Scientist: A tryptophan near the N-terminus marks this site on a GIY-YIG nuclease family protein from Aquificota. The binder is a 68-residue minibinder.

Target: MPWVENKGLYILVLKLAKETTITIGKLGTFTFPPGTYCYVGQARAHLRQRLARHCRKNKPLRWHIDYLLPHVEMQAILLFPPNDTAECALAQQVAKKGGIPFPPRFGASDCRCPGHLIHFPAHHTHRILPTPTKSRNPLQVDSSIPKM

Starting binder: QEEFRPKRVIRFRFRNDGGEEEVVVALFSDDDPRFDHEEFRRLLREARRRGRSAIQAALDYVLSIILR

Predicted structure:
């Protein structure tokens, strides 16, 4: 398992269906536009417990993300090997795909980056260069293909 | 206490100079048609074959679904 040492980088992929005004601890009160939010985090220990806590409804509010989670639907979690210096870089890479760090400094109390929550508007495709749109036929890829 | 309980888990393991690494996508919706795990595995295999980062390939795939 990628968390045998129980640590790693992760991205929470979250959907906010409607504009919502939320007070995020001491960071401020913000009106969150609808769309997809990607939250970049890292656990140096107890990764599984951290992820379970993100999925839990009833918990003390300690981190910025705790104030947002009750309002969104968790779509996916991406898990990556640990890298102590990569959390901010990963957040910036997500933003470079066309997202906007919002609110500023969300989840960034221990670093200098613009924030670890990245917003992609529901109409984001207007801001991306057109790619050829084609219907994707189901591709039959053998899932048993050996890892080399 | 609630546990981390995804509906579907897609794992891709690969070997590099530092040993084995793994990229995981955990899905929380029932059969979400936007996330095709066979397509995901294919894209990660292609990325590895071409020397691309598996992290970047996984990110690109997920964002391509979201941003479509």
């Amino acid at each position: 398992m990628p968390w045998v040492e129980n640590k790693g980088l992760y991205i929470l992929v979250l959907k906010l269906a409607k504009e919502t005004t939320i007070t995020i601890g001491k960071l401020g009160t913000f009106t969150f536009p609808p769309g997809t939010y990607c939250y970049v985090g890292q656990a140096r220990a107890h990764l599984r417990q951290r992820l379970a806590r993100h999925c839990r409804k009833n918990k003390p509010l300690r981190w910025h993300i705790d104030y947002l989670l009750p309002h969104v639907e968790m779509q996916a979690i991406l898990l990556f090997p640990p890298n102590d210096t990569a959390e901010c870089a990963l957040a910036q890479q997500v933003a470079k795909k066309g997202g906007i760090p919002f609110p500023p400094r969300f989840g960034a109390s221990d670093c200098r980056c613009p924030g670890h929550l990245i917003h992609f508007p529901a109409h984001h495709t207007h801001r991306i260069l057109p790619t050829p749109t084609k219907s994707r036929n189901p591709l039959q890829v053998d899932s048993s293909i050996p890892k080399m | 206490q609630e546990e981390f309980r995804p509906k579907r888990v897609i794992r891709f393991r690969f070997r590099n100079d530092g040993g084995e690494e793994e990229v995981v996508v955990a899905l929380f919706s029932d059969d979400d048609p936007r996330f095709d795990h066979e397509e995901f595995r294919r894209l990660l295999r292609e990325a590895r074959r071409r020397g691309r980062s598996a992290i970047q390939a996984a990110l690109d795939y997920v964002l391509s679904i979201i941003l479509r």

How do they meet?

Colleague: Every structure and outcome here is a model's prediction, with nothing measured experimentally. Binder Phe4 lies against that tryptophan, target Trp3. The binder's second strand pairs with the target strand carrying Ile77 and Leu79, while its second helix covers target Val94, Lys97 and Phe120.

Scientist: What do the binder mutations Q1N, E2K, L27A and V62E do?

Colleague: They are predicted to destabilize the complex greatly, leaving no reliable pose. Binder Val62 originally rests on target Leu78, where a charge may be costly, and E2K puts a positive residue near target Arg56.

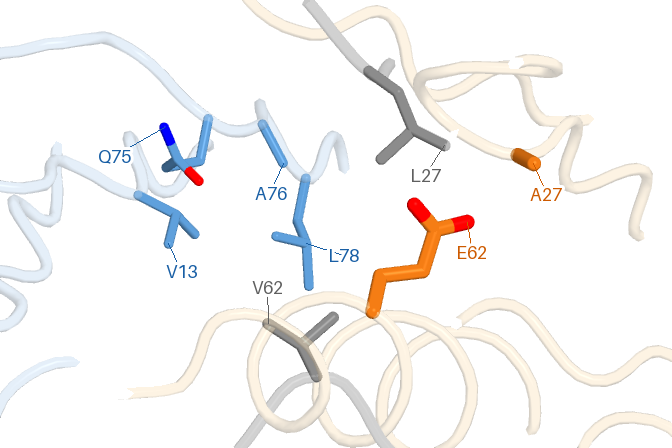
L27A and V62E on the earlier pose near target Val13, Gln75, Ala76 and Leu78, with old side chains gray, new ones orange and target residues blue. These views use one predicted model apiece and draw its polar contacts as dashes; the text counts only contacts that most of the models share.

Scientist: And E21D, E22Q and R48S?

Colleague: That variant comes out behind the starting design in the prediction, with its placement uncertain. Shortening binder Glu21 might cost its contact with target Pro81; the other two positions contribute little contact.

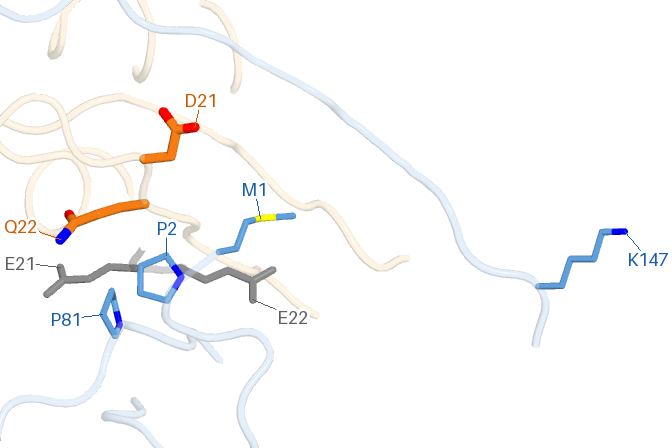
E22Q and E21D with target Met1, Pro2, Pro81 and Lys147.

Scientist: What about A26R with E38A?

Colleague: The modelled interaction gets weaker, and no dependable pose emerges. Binder Ala26 shares backbone hydrogen bonding with target Ile77, and arginine may suit those nonpolar surroundings poorly. Binder Glu38 has no lasting target contact.

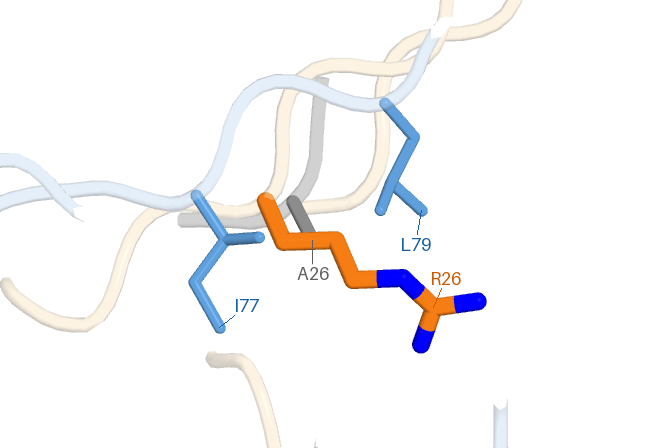
A26R with target Ile77 and Leu79.

Scientist: How do A26L, F28L, I66A and L67R fare?

Colleague: The modelled interface improves, making this the running best. In a shifted pose, binder Leu26 keeps the strand pairing and adds packing against target Trp3, Ile77 and Leu79, plausibly because leucine reaches farther than alanine. Binder Leu28 retains only target Met74 from phenylalanine's broad patch. Binder Ala66 trades packing on target Val13 for a backbone hydrogen bond to Thr36, and binder Arg67 stays on target Phe120 while hydrogen bonding to His123. No single mutation can take the credit.

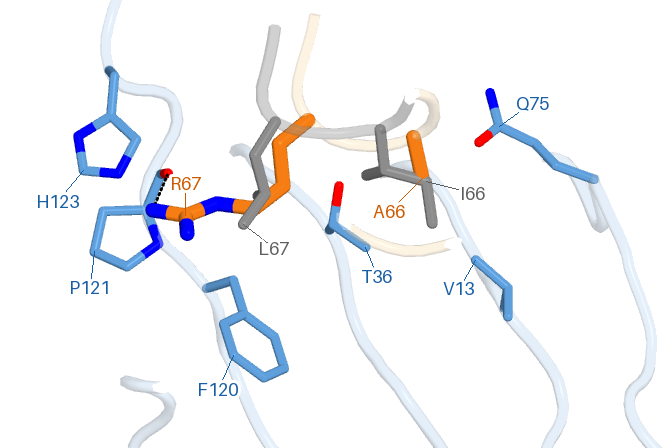
L67R and I66A, with the old binder on the new pose, near target Val13, Thr36, Phe120 and His123.

Scientist: Then E39R and L59F?

Colleague: The pair is expected to enhance affinity and becomes the running best. Binder Leu59 touches target Ile11, Val94 and Lys97; phenylalanine keeps those and reaches Cys38 and Leu78 as the pose adjusts. The ring probably fills this largely hydrophobic pocket better, though E39R could act indirectly despite making no steady contact.

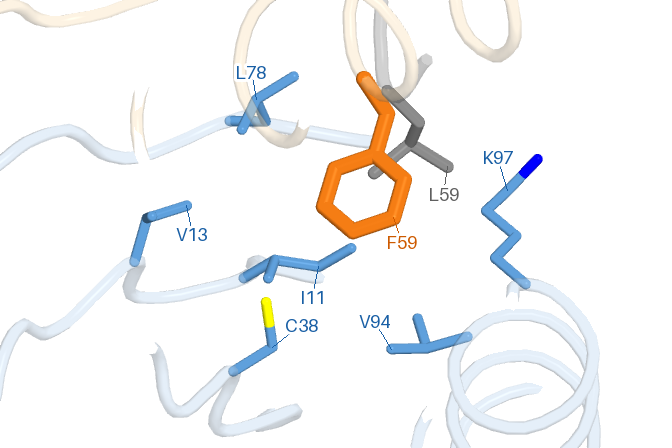
L59F, with the old binder on the new pose, among target Ile11, Cys38, Leu78, Val94 and Lys97.

Scientist: What happens with E2Q, R11K, E22Y and I65F?

Colleague: The modelled interface deteriorates sharply, and the binder cannot be placed with confidence. Binder Glu22 rests on target Met1 beforehand, but the others touch the target lightly at most, so the contacts explain little.

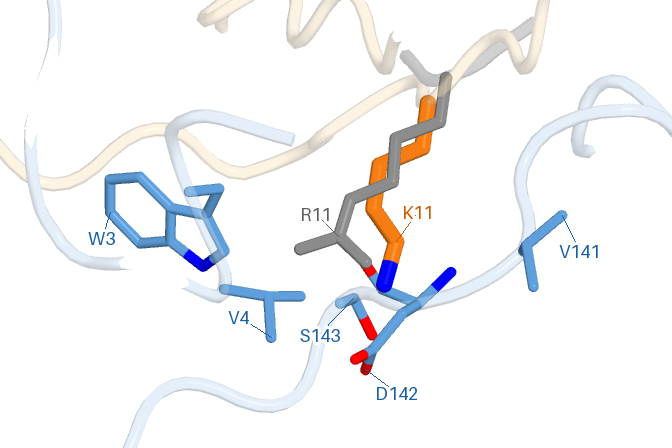
R11K on the earlier pose near target Trp3 and Val4.

Scientist: And R39E, F59L and R67Q?

Colleague: They come out behind in the prediction. Back as leucine, binder residue 59 loses target Ile11 and Cys38, consistent with the ring being useful. Binder Gln67 keeps target Phe120 and meets Thr125, but loses arginine's hydrogen bonds to Pro121 and His123. Either loss could matter.

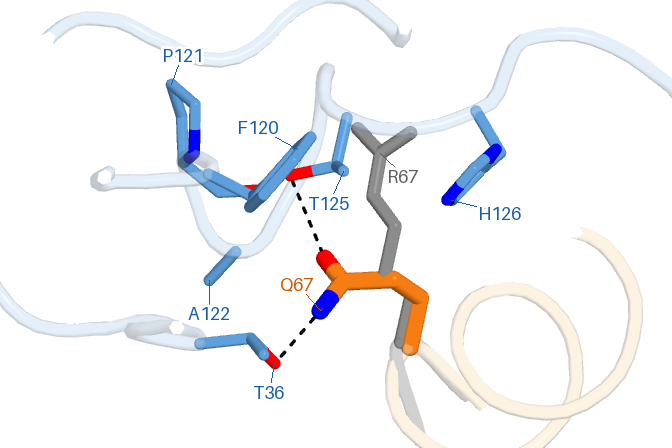
R67Q, with the old binder on the new pose, near target Phe120, Pro121 and Thr125.

Scientist: How about V9W with F35V?

Colleague: Expected affinity falls steeply, with no trustworthy pose. Binder Val9 has no regular target partner and binder Phe35 only grazes target Pro130. Such changes in size might instead disturb the binder's own fold.

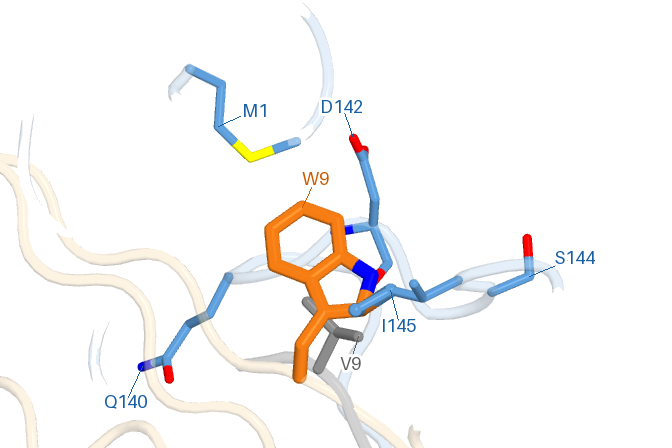
V9W with target Met1, Gln140 and Asp142.

Scientist: What of L28E and R68K?

Colleague: The modelled interaction gets much weaker, and the pose is unresolved. In the running best, binder Leu28 lies against target Met74 and Ile77, a greasy surface likely to disfavor glutamate. Binder Arg68 contacts target Lys15, Thr125 and Leu129, which lysine may not reproduce.

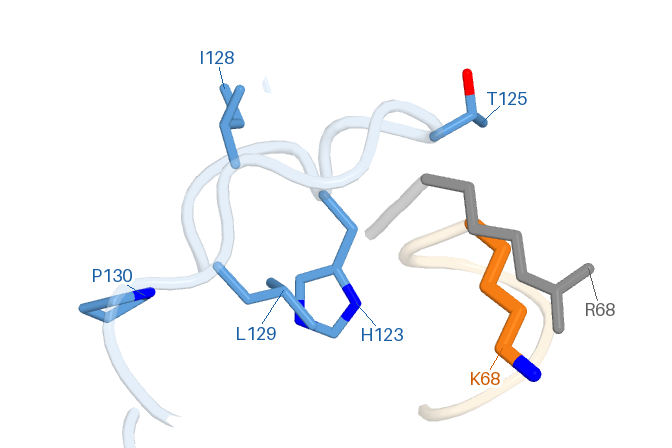
R68K with target His123, Thr125 and Leu129.

Scientist: Suppose F4W comes with P6V?

Colleague: That is predicted to destabilize the complex markedly. The pose moves, and binder Trp4 keeps target Leu51, Ala52 and Cys55 but loses phenylalanine's contacts with Trp3 and Ile77. Binder residue 6 has no steady contact either way, though removing proline could loosen the loop.

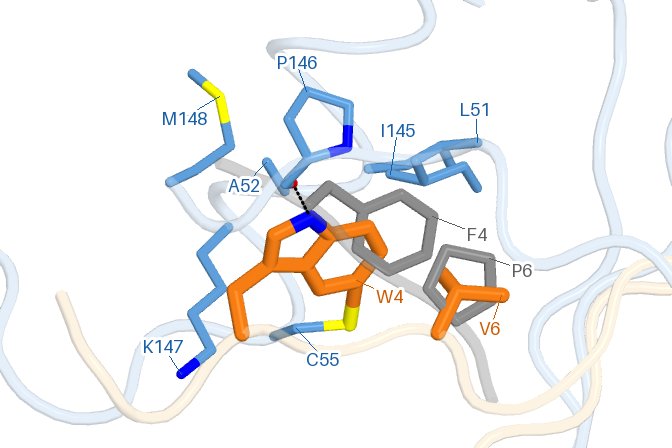
F4W and P6V, with the old binder on the new pose, near target Leu51, Ala52 and Cys55.

Scientist: And F4W with V24T and I55N?

Colleague: This variant comes out far ahead in the prediction and becomes the running best. Binder Trp4 again loses target Ile77, but now holds Trp3 alongside Leu51, Ala52 and Cys55. Binder Pro6 also meets target Trp3 in the shifted pose. Binder Thr24 preserves the pairing with target Leu79, and binder Asn55 still lies against target Phe80. Tryptophan's effect seems to depend on its company, perhaps on proline shaping the loop, but the polar substitutions may contribute too.

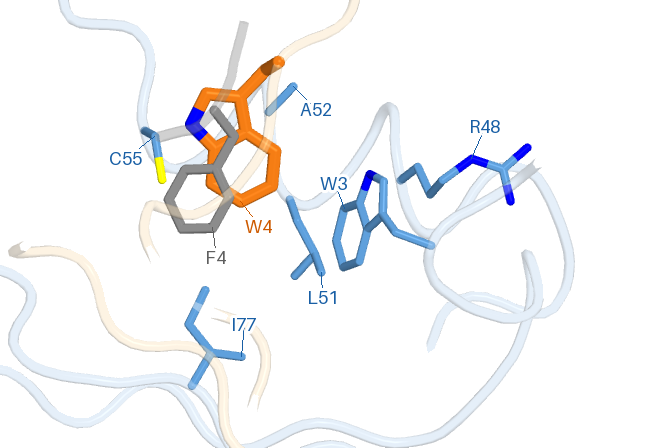
F4W with target Trp3, Leu51, Ala52, Cys55 and Ile77.

Scientist: What do D32M and I65V do?

Colleague: They are expected to reduce affinity. Binder Met32 gains contact with target Gln75, while residue 65 has no steady partner. The pose shifts, bringing binder Asp31 near target Glu73 and binder Arg52 near target Lys97, and those like charges may repel.

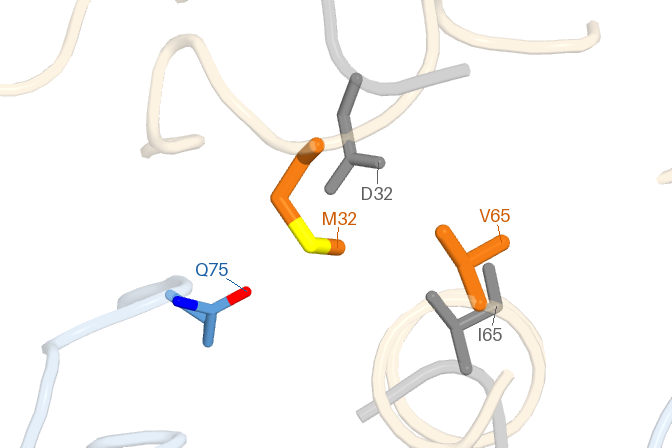
D32M and I65V, with the old binder on the new pose, near target Gln75.

Scientist: And D32M with E3V and L43I?

Colleague: The modelled interface deteriorates. Binder Met32 again reaches target Gln75, and the other mutations add no contact. Binder Ser29 gains a hydrogen bond to target Glu73, but binder Leu26 loses target Leu79, so the loop's gains may come at the strand's expense.

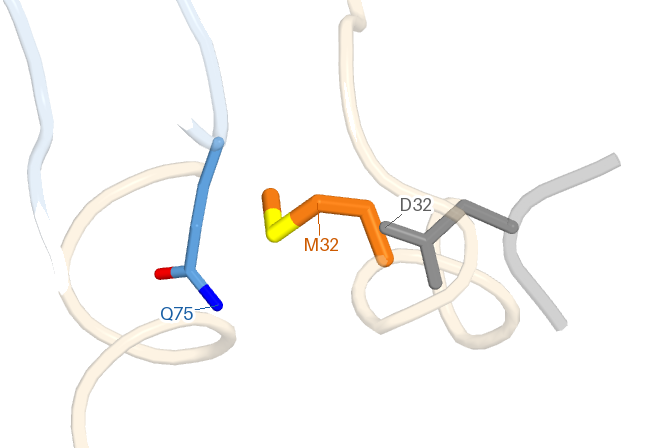
D32M with target Gln75.

Scientist: How do E2N, D17R and D31S compare?

Colleague: They trail the running best in the prediction. Binder Asp17 only brushes target Lys147, and arginine loses that contact, possibly through repulsion. The other two have no steady contacts before or after, so the explanation is tentative.

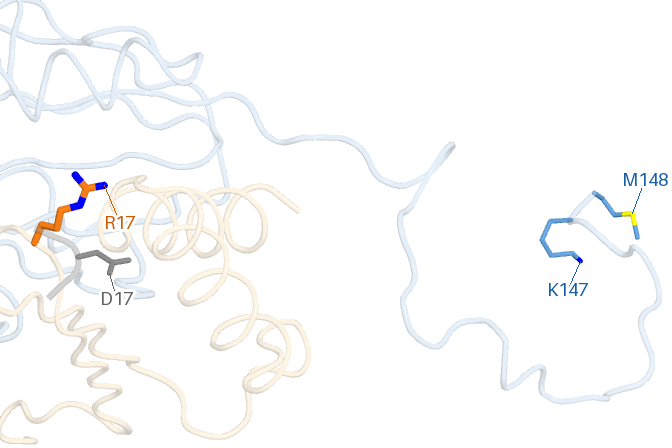
D17R with target Lys147 and Met148.

Scientist: What about F14D, D30L, R48Q and D60A?

Colleague: The predicted complex is strongly destabilized, with no credible pose. D60A removes the carboxylate that forms a salt bridge with target Lys97. The others have no regular target partners, although F14D could upset the binder's fold by replacing a hydrophobic strand residue with a charge.

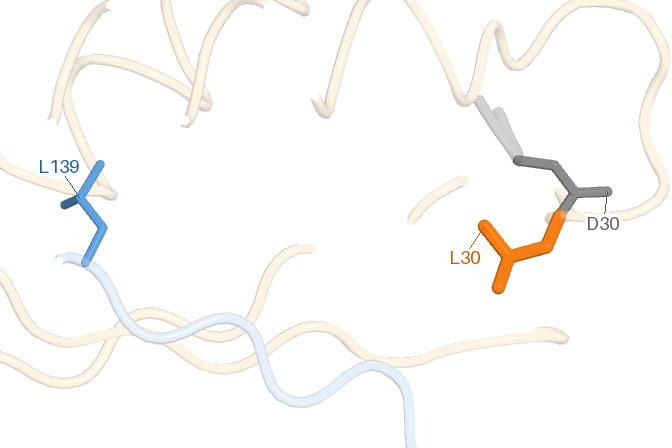
D30L with target Leu139.

Scientist: And E3W, D31Q and L63M?

Colleague: The modelled interaction gets far weaker. The binder's new Trp3 reaches target Cys55 and Arg56, and binder Met63 adds target Thr36 and Cys38 to leucine's contact with Phe120. Binder residue 31 still lacks a partner. The pose shifts, and these added contacts do not explain the decline.

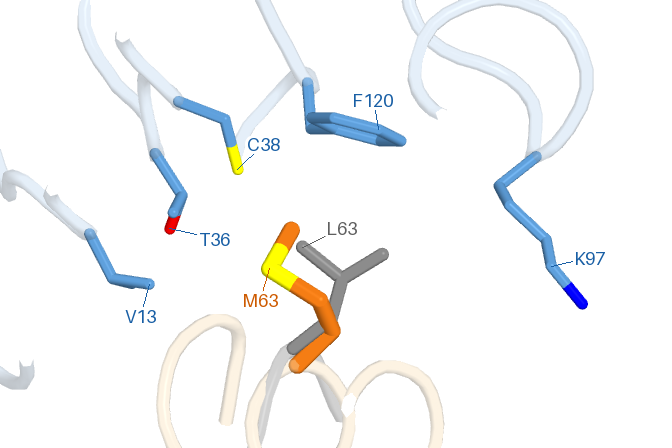
L63M with target Val13, Thr36, Cys38, Lys97 and Phe120.

Scientist: Which design is best overall?

Colleague: The one carrying F4W, V24T, A26L, F28L, E39R, I55N, L59F, I66A and L67R. It comes out far ahead of the start, with a confidently predicted interface.

Final binder: QEEWRPKRVIRFRFRNDGGEEEVTVLLLSDDDPRFDHERFRRLLREARRRGRSANQAAFDYVLSIARR

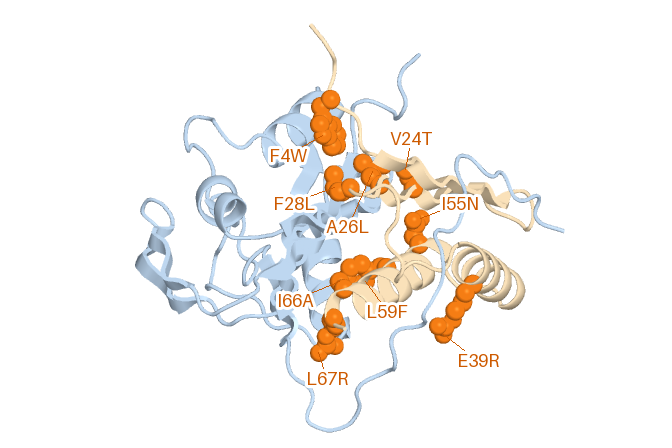
The final complex, with the target pale blue, the binder pale orange and side chains that differ from the start as orange spheres.

Scientist: So what does this target want from a binder?

Colleague: The predictions favor an aromatic at binder position 4, with Pro6 retained, against target Trp3, Leu51, Ala52 and Cys55. They favor backbone pairing from binder positions 24 and 26 to target Leu79 and Ile77, with leucines at 26 and 28 covering nonpolar surface.

Along the binder's helix, they favor Phe59 in the pocket around target Ile11, Cys38 and Val94, Asp60 opposite target Lys97, Val62 on target Leu78, and Leu63 and Arg67 against target Phe120.

They disfavor variants with charges at binder positions 26, 28 or 62, or without that salt bridge, and extra contacts alone do not secure a predicted gain. Because the mutations come in groups, each preference remains an inference.